# Nanobody variants against a bacterial GNAT family N-acetyltransferase

An aspartate on a surface loop marks this site on the target, a bacterial GNAT family N-acetyltransferase. Beside it lies a more hydrophobic patch containing a leucine and an isoleucine. All structures and binding effects described here were computed, not measured in a laboratory.

Target sequence: MRYNQFNQPIGEGLEAFNLPPNPEVTVLNGQYCRLEKLSEHHIDDLYNHFSLDDDAPNWTYLSEEPVKDKDEFKQYINNQINSQDPYFMAIINQDTNEVLGEFSLLRINPNDASIEVGHIHFSNALKQTRIATDAHYLLASYVFETLGYRRYEWKCDDLNKPSMKSAKRLGFTYEGTFRQHKIYKTRNRNTAWFSMLDSEWPHIKQQYERWLSLSNFDINGQQFERLNIQ

Starting nanobody: EVQLVESGGGLVQPGGSLRLSCAASDYAFSFGIMGWYRQAPGKGREFVAAILKDGSADFADSVKGRFTISRDNSKNTVYLQMNSLRAEDTAVYYCAAWRILPPGDTYWGQGTQVTVSS

Co-folded model of the target and the binder:
Amino acid sequence: MRYNQFNQPIGEGLEAFNLPPNPEVTVLNGQYCRLEKLSEHHIDDLYNHFSLDDDAPNWTYLSEEPVKDKDEFKQYINNQINSQDPYFMAIINQDTNEVLGEFSLLRINPNDASIEVGHIHFSNALKQTRIATDAHYLLASYVFETLGYRRYEWKCDDLNKPSMKSAKRLGFTYEGTFRQHKIYKTRNRNTAWFSMLDSEWPHIKQQYERWLSLSNFDINGQQFERLNIQ
Amino acid sequence: EVQLVESGGGLVQPGGSLRLSCAASDYAFSFGIMGWYRQAPGKGREFVAAILKDGSADFADSVKGRFTISRDNSKNTVYLQMNSLRAEDTAVYYCAAWRILPPGDTYWGQGTQVTVSS
Repeated sequence: MRYNQFNQPIGEGLEAFNLPPNPEVTVLNGQYCRLEKLSEHHIDDLYNHFSLDDDAPNWTYLSEEPVKDKDEFKQYINNQINSQDPYFMAIINQDTNEVLGEFSLLRINPNDASIEVGHIHFSNALKQTRIATDAHYLLASYVFETLGYRRYEWKCDDLNKPSMKSAKRLGFTYEGTFRQHKIYKTRNRNTAWFSMLDSEWPHIKQQYERWLSLSNFDINGQQFERLNIQ
Repeated sequence: EVQLVESGGGLVQPGGSLRLSCAASDYAFSFGIMGWYRQAPGKGREFVAAILKDGSADFADSVKGRFTISRDNSKNTVYLQMNSLRAEDTAVYYCAAWRILPPGDTYWGQGTQVTVSS
């Protein structure tokens, strides 16, 4: 505990901490997937996944409604391509080169060294796969190790129970729910807040790497051990 | 049609070495993972080793430090170098190749017998 000249307790000093830059990466290569900065050549594969009727439930907690028309979909993705915050990345199967989904870094705040992962839209082919976990591993590694952020956030509608479970599984800590935080799609959103800290990342990284090992999966792609971040 | 053909099996004394090869006919660049499983008499198939296109490899605990794995992507071929062989390594060794997704597309070879006995 440190104190100011008035004998009031004050926070830990960060005088030696170097503030991180904005994201600028174009490619992150992983074991099962790669992440690429979202661009026009990703549009066709994303359309083929996101325009399906069985993908419509994956839009529920996004700010947008499903976009079925291809010209409207191109415009939707082009708006994402042109954005610097959110900074969108495509998630690609390293084996087949198929684009399986997207997510972003957003609320990019270098002055507080805080950043969020969000706008997560995984196709049904990507959900609950080792590729999905590898994507999160790559992005968190980039945020903490390359950029040097202190706080990595995950937020979701508190009714989005699968997203809350994913955050916990991936090593994020629940911090609370902001009541009546937003209005979206003409409805209320209470927002659940989760975080992961730079001090936690070395341990969390080790657990990701152990879980992603080839020896943790049988020939049918089934894990022998669950991802266990303790 | 994908065909996996193993070679290099045989009889060896304990402490000896063998090198297994497996060549795939048509899909080398479409297989993210190539590897080896083995089946001893009266047991199920067990994982031995696997290797990604970039050369990253993993091994069962029982063979770590004794076996190595490599692949030649241009020849669609995976190799298993087995050193310091023990009697418990006796099995039929199967080559396998599969995609990262979907998990159901696994290709198997016919198997090659490895026998370790004095």

Numbering is sequential along each chain, with no antibody scheme applied. In the starting model, all three binder CDRs met target Asp95, CDR1 and CDR2 covered target Leu214, and CDR3 and the framework flanked target Ile219. Each mutant was built from and compared with the reference, the best design up to that point.

## Mutant 1

The binder received Ser30→Asn, Asp54→Ser and Thr106→Gly. Ser30 had grazed target Asp95, Asp54 had no steady partner, and Thr106 had rested on target Ile219, hydrogen-bonding to its backbone. The combination was predicted to be very helpful and became the reference. None of the new residues held a contact, and binder Tyr37 left Ile219, so the contacts did not explain the gain.

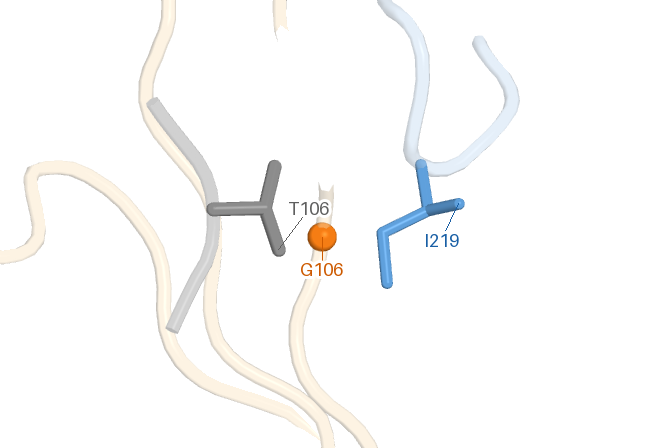
Thr106→Gly beside target Ile219, with the old side chain gray, the new residue orange and the target blue. The close-ups each come from a single predicted structure, whose polar contacts are dashed; the description keeps to bonds found in a majority of the models.

## Mutant 2

Asp returned in Ser54→Asp, replacing a CDR2 serine that had no lasting target contact. This was predicted to be very harmful and was dropped. The aspartate found no partner either, leaving the mechanism unclear, but the reversal suggested that Ser54 had contributed to the previous gain.

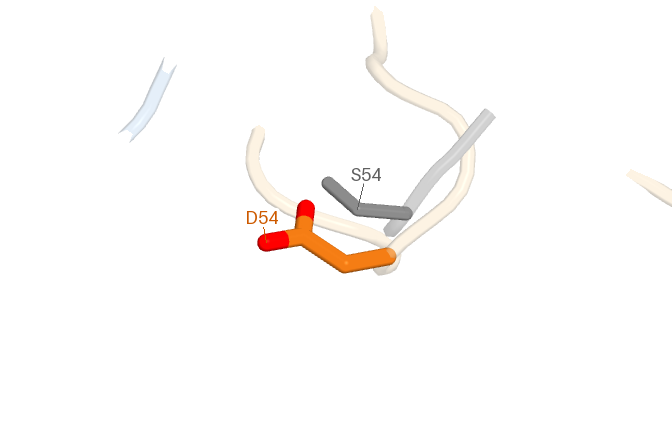
Ser54→Asp, with no target residue close enough to draw.

## Mutant 3

Ala50→Val, Ile100→Lys and Gly104→Ala came together. Ala50 had touched target Leu214, Ile100 had nestled among Tyr32, Arg130 and Ile131, and Gly104 had skimmed Ile219 and Asn220. Predicted to be strongly harmful, the set was discarded. The nanobody could not be placed reliably; burying a lysine near target Arg130 was one possible cause.

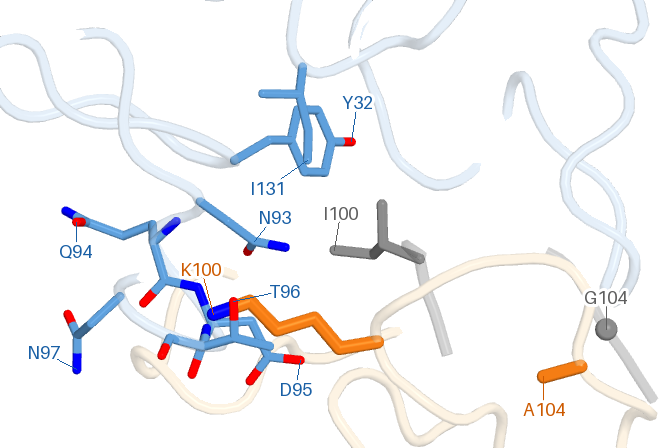
Ile100→Lys and Gly104→Ala laid onto the earlier pose, near target Tyr32, Asp95 and Ile131.

## Mutant 4

In CDR1, Phe31→His replaced a ring with no steady target contact. The substitution was predicted to be helpful and entered the reference. His31 only brushed target Asp95, but binder Arg99 now settled against that aspartate, while binder Leu101 lost target Thr129. A smaller, polar ring probably suited the acidic loop better.

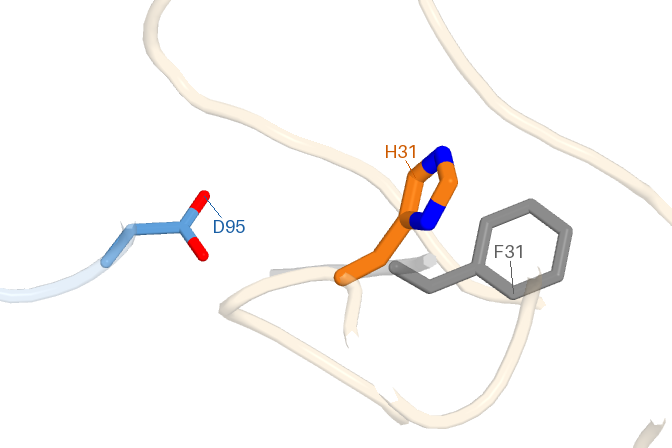
Phe31→His beside target Asp95.

## Mutant 5

This mutant combined Asp58→Glu, Phe59→Thr and Pro103→Val. Asp58 had hydrogen-bonded to target Ser215 and the backbone of Leu214 and Ser215; Phe59 had grazed Ser215, and Pro103 had grazed Asn220. The result was predicted to be harmful, so the reference stood. Glu58 kept the backbone bonds but traded the Ser215 side chain for Ser213, and both light contacts vanished. The longer acid may have fitted this helix end less neatly.

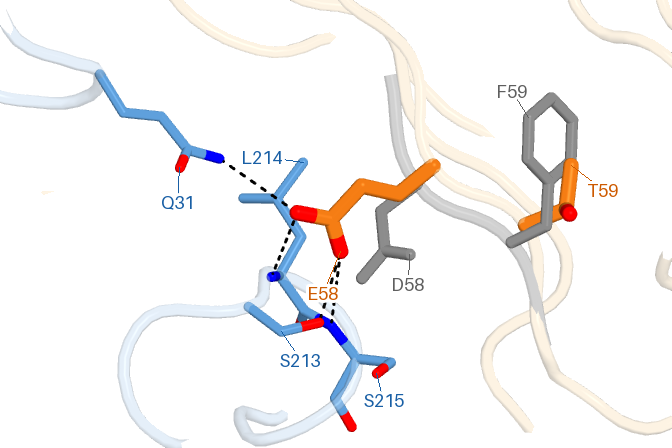
Asp58→Glu and Phe59→Thr near target Ser213, Leu214 and Ser215.

## Mutant 6

Ser54→Asp was tried with His31 present, the serine still lacking a partner. It was predicted to be harmful and was not kept. Asp54 made no steady contact, and although binder Phe47 gained target Leu214, the contacts did not account for the penalty.

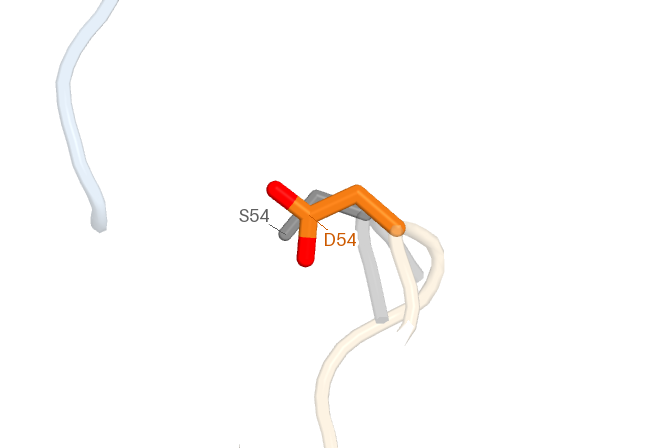
Ser54→Asp, with no target residue within drawing range.

## Mutant 7

Gly106→Thr restored a side chain where glycine had no lasting contact. The change was predicted to be harmless but no improvement, so glycine stayed. Thr106 and binder Tyr37 both regained target Ile219, suggesting that extra packing there added little.

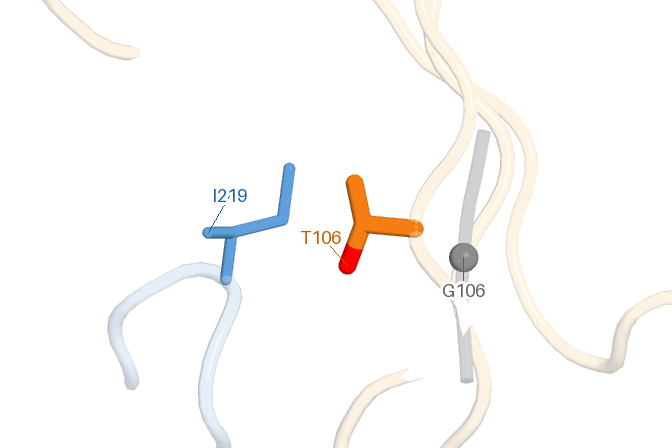
Gly106→Thr beside target Ile219.

## Mutant 8

Next came His31→Phe, Gly32→Pro and Trp98→Gly. His31 had brushed target Asp95, the Gly32 backbone had hydrogen-bonded to it, and Trp98 had covered target Ile219. These were predicted to be very harmful and were dropped. No dependable pose emerged. Proline lacks an amide hydrogen to donate and glycine cannot replace an indole's surface, so either could have contributed.

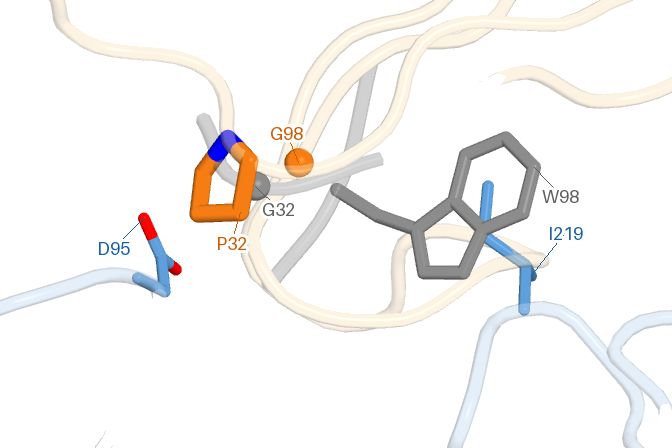
Gly32→Pro and Trp98→Gly overlaid on the earlier pose, with target Asp95 and Ile219.

## Mutant 9

Lys53→Arg accompanied Asp105→Ser and Gly106→Ser. Only Lys53 had held the target, through a salt bridge to Asp95 and a hydrogen bond to its backbone. The predicted effect was neutral, leaving the reference unchanged. Arg53 kept both interactions, so either cation seemed to serve. Binder Ser106 and Tyr37 picked up target Ile219, while binder Gly32 and Arg99 let go of Asp95.

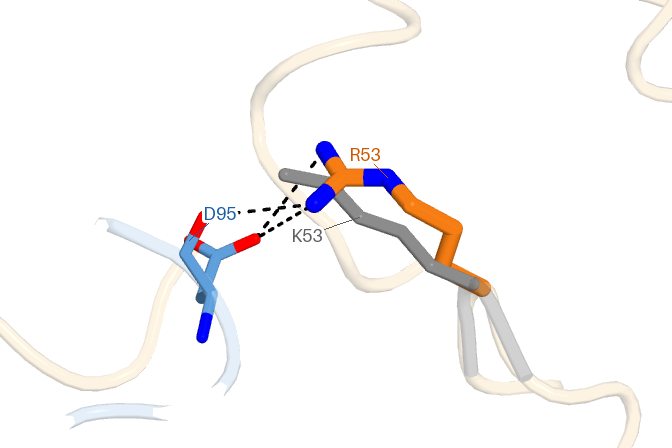
Lys53→Arg beside target Asp95.

## Mutant 10

His31→Ile, Ile33→Trp and Lys53→Asn altered, respectively, a light touch on target Asp95, packing against Leu214 and a salt bridge to Asp95. The mutant was predicted to be severely harmful and was set aside. Its placement was uncertain, but tryptophan may have crowded Leu214, and asparagine offered Asp95 no countercharge.

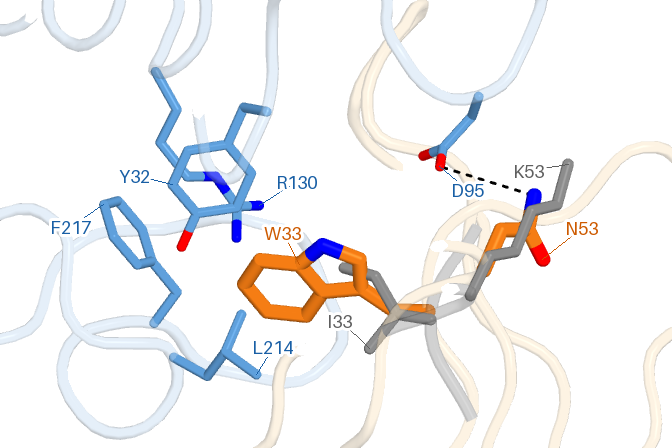
Ile33→Trp and Lys53→Asn near target Asp95, Leu214 and Phe217.

## Mutant 11

The substitutions were Ala50→Val, Leu52→Thr and Trp98→Met. Ala50 and Leu52 had shared target Leu214, Leu52 also reaching Gln31 and Tyr32, and Trp98 had leaned on Ile219. They were predicted to be very harmful and went no further. Val50 and Met98 kept their partners, but Thr52 reached only Leu214. Binder Ile33 lost Leu214, and target Asp95 lost its Gly32 hydrogen bond and Lys53 salt bridge. New CDR3 backbone bonds to target Asn220 apparently did not compensate.

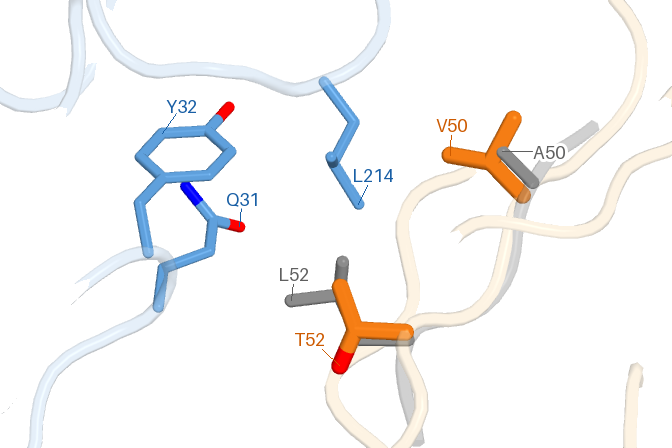
Leu52→Thr and Ala50→Val with target Gln31, Tyr32 and Leu214.

## Mutant 12

Leu52→Lys was joined by Ile100→Val and Leu101→Arg. Leu52 had spanned target Gln31, Tyr32 and Leu214; Ile100 had met Tyr32, Arg130 and Ile131; Leu101 had also touched Ile131. The reference survived, as this trio was predicted to be strongly harmful. No convincing complex formed, perhaps because two charges had entered largely nonpolar contacts.

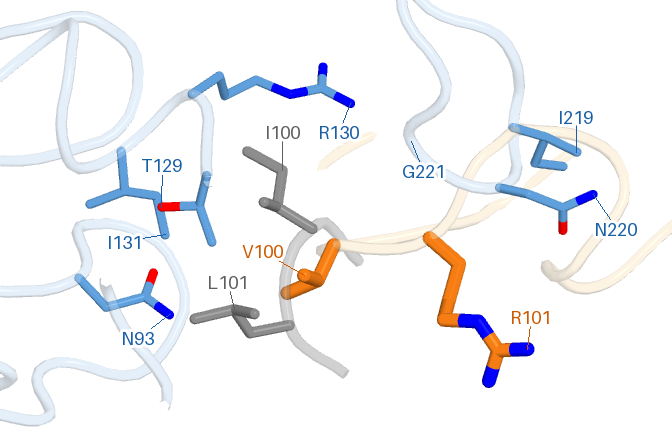
Ile100→Val and Leu101→Arg laid onto the earlier pose, near target Thr129, Arg130 and Ile131.

## Mutant 13

Ile100→Trp alone enlarged the side chain lying against target Tyr32, Arg130 and Ile131. It was predicted to be harmful, and isoleucine stayed. Tryptophan kept those partners, added target Gln94 and Asp95, and hydrogen-bonded to Asn93 and the Tyr32 backbone. The richer contacts did not explain the loss, though the bulk may have strained the fit.

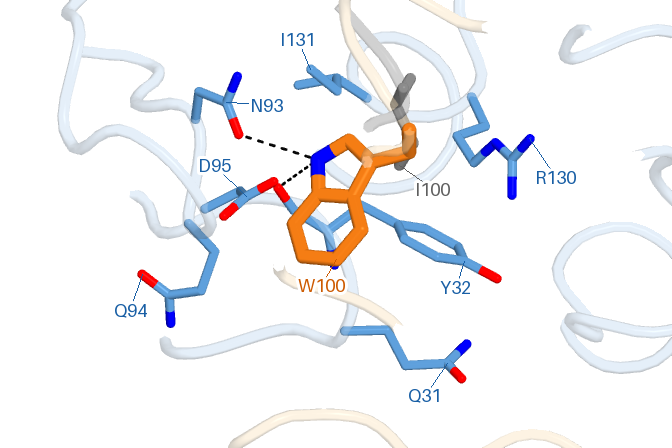
Ile100→Trp among target Tyr32, Asn93, Asp95, Arg130 and Ile131.

## Mutant 14

Ser54→Asp, Ser56→Arg and Gly106→Thr were made together. Ser56 had grazed target Gln31, and the others had no steady partner. Predicted to be helpful, this mutant became the reference. Arg56 lay along target Gly30 and Gln31, Asp54 brushed Gly30, and binder Thr106 and Tyr37 met Ile219. Since Asp54 alone had been unfavorable and Thr106 neutral, arginine's reach was the likeliest source of the gain, although it was never tested alone.

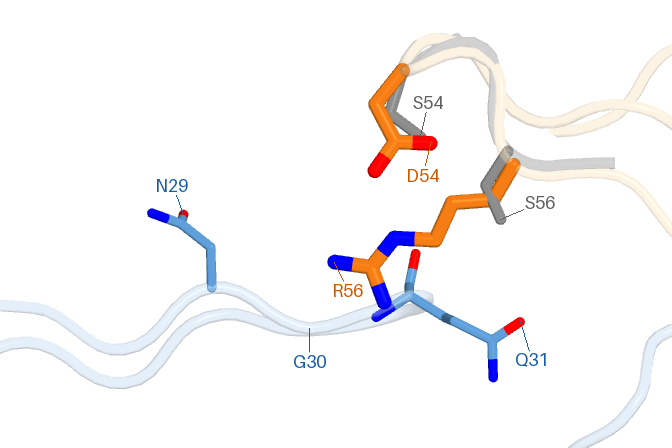
Ser56→Arg and Ser54→Asp near target Asn29, Gly30 and Gln31.

## Mutant 15

Ala50→Pro, Leu52→Tyr and Asp58→Leu changed three CDR2 residues surrounding target Leu214. Together they were predicted to be very harmful and were rejected. The pose was unresolved. Leucine could not reproduce Asp58's hydrogen bonds, tyrosine may have been too large, and proline may have distorted the binder's strand.

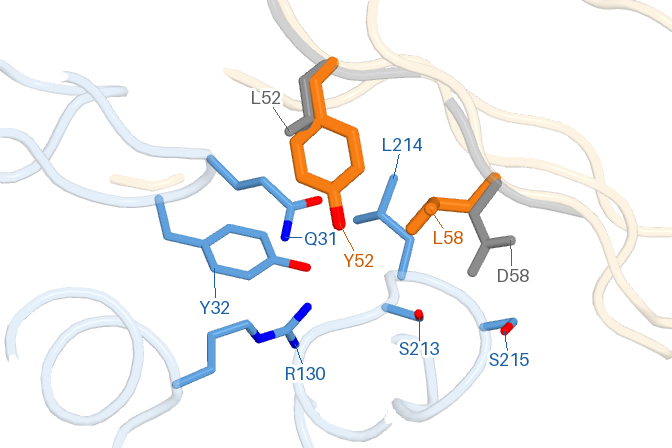
Leu52→Tyr and Asp58→Leu superposed on the earlier pose, with target Tyr32, Leu214 and Ser215.

## Mutant 16

CDR3 received Arg99→Lys, Ile100→Pro and Thr106→Lys. Arg99 had salt-bridged target Asp95, Ile100 had contacted Tyr32, Arg130 and Ile131, and Thr106 had touched Ile219. The outcome was predicted to be strongly harmful, and the reference held. Without a trustworthy pose, distortion of the loop by proline was only a plausible explanation.

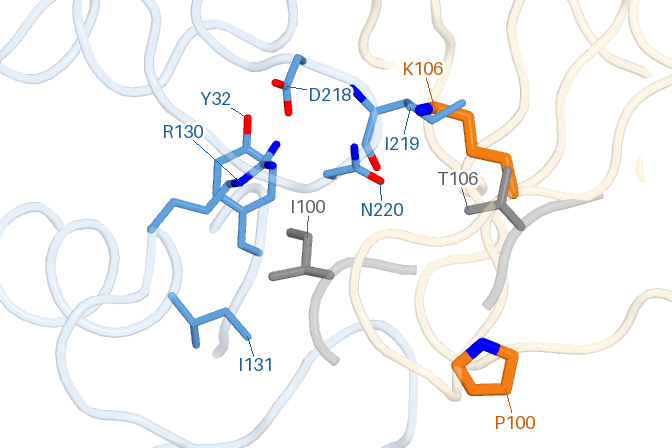
Ile100→Pro and Thr106→Lys laid onto the earlier pose, near target Tyr32, Ile131 and Ile219.

## Mutant 17

Ala28→Asp, His31→Phe and Arg56→Asn were combined. Ala28 had no steady partner, His31 had skimmed target Asp95, and Arg56 had covered Gly30 and Gln31. The set was predicted to be harmful and was not adopted. Asp28 stayed free, Phe31 still skimmed Asp95, and Asn56 exchanged its predecessor's packing for a hydrogen bond to Gln31. Binder Ala50 lost target Leu214. Removing either His31 or Arg56 could have caused the decline.

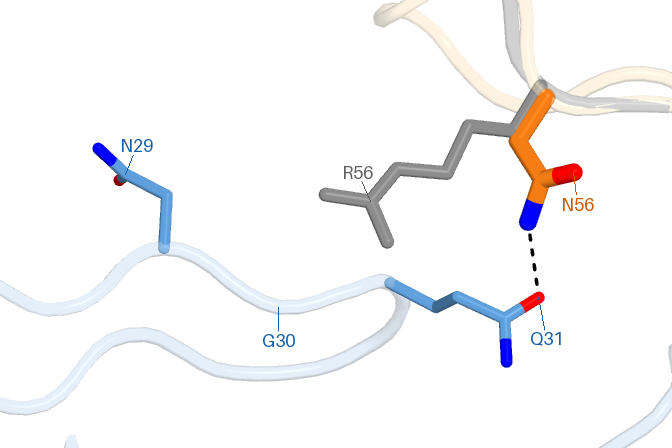
Arg56→Asn near target Asn29, Gly30 and Gln31.

## The best design

Mutant 14 ranked highest: EVQLVESGGGLVQPGGSLRLSCAASDYAFNHGIMGWYRQAPGKGREFVAAILKDGRADFADSVKGRFTISRDNSKNTVYLQMNSLRAEDTAVYYCAAWRILPPGDTYWGQGTQVTVSS

Its modelled interface was confident, and it was predicted to be far better than the start. With positions 54 and 106 restored, it differed only by Ser30→Asn, Phe31→His and Ser56→Arg.

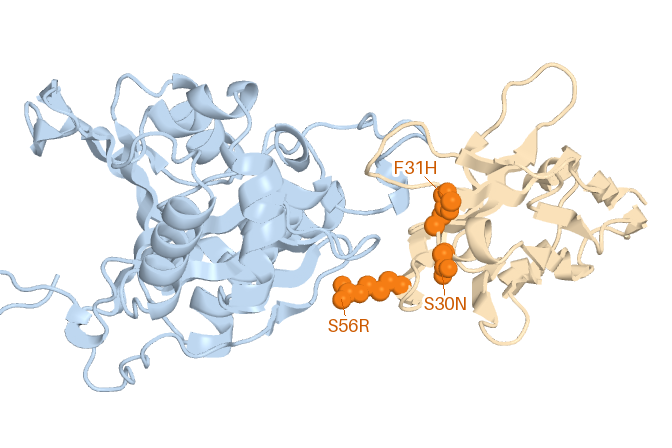
The final complex, with the target pale blue, the binder pale orange and side chains differing from the start as orange spheres.

## What this target wants from a binder

Around target Asp95, the predictions favored binder Lys53 or Arg53, Arg99, the Gly32 backbone, and histidine over phenylalanine at 31. At target Leu214 and Ser215, they favored aliphatic Ile33, Ala50 and Leu52 beside the short carboxylate of Asp58. Binder Ile100 and Leu101 covered the patch around target Ile131, while aromatic Tyr37, Trp98 and Trp108 surrounded target Ile219. Position 106 tolerated glycine, serine or threonine.

The predictions disfavored tryptophan at 100, and Asp54 except in the combination carrying Arg56. They also argued against prolines, new charges or large size changes in the nonpolar contacts, though that evidence came mostly from combined substitutions.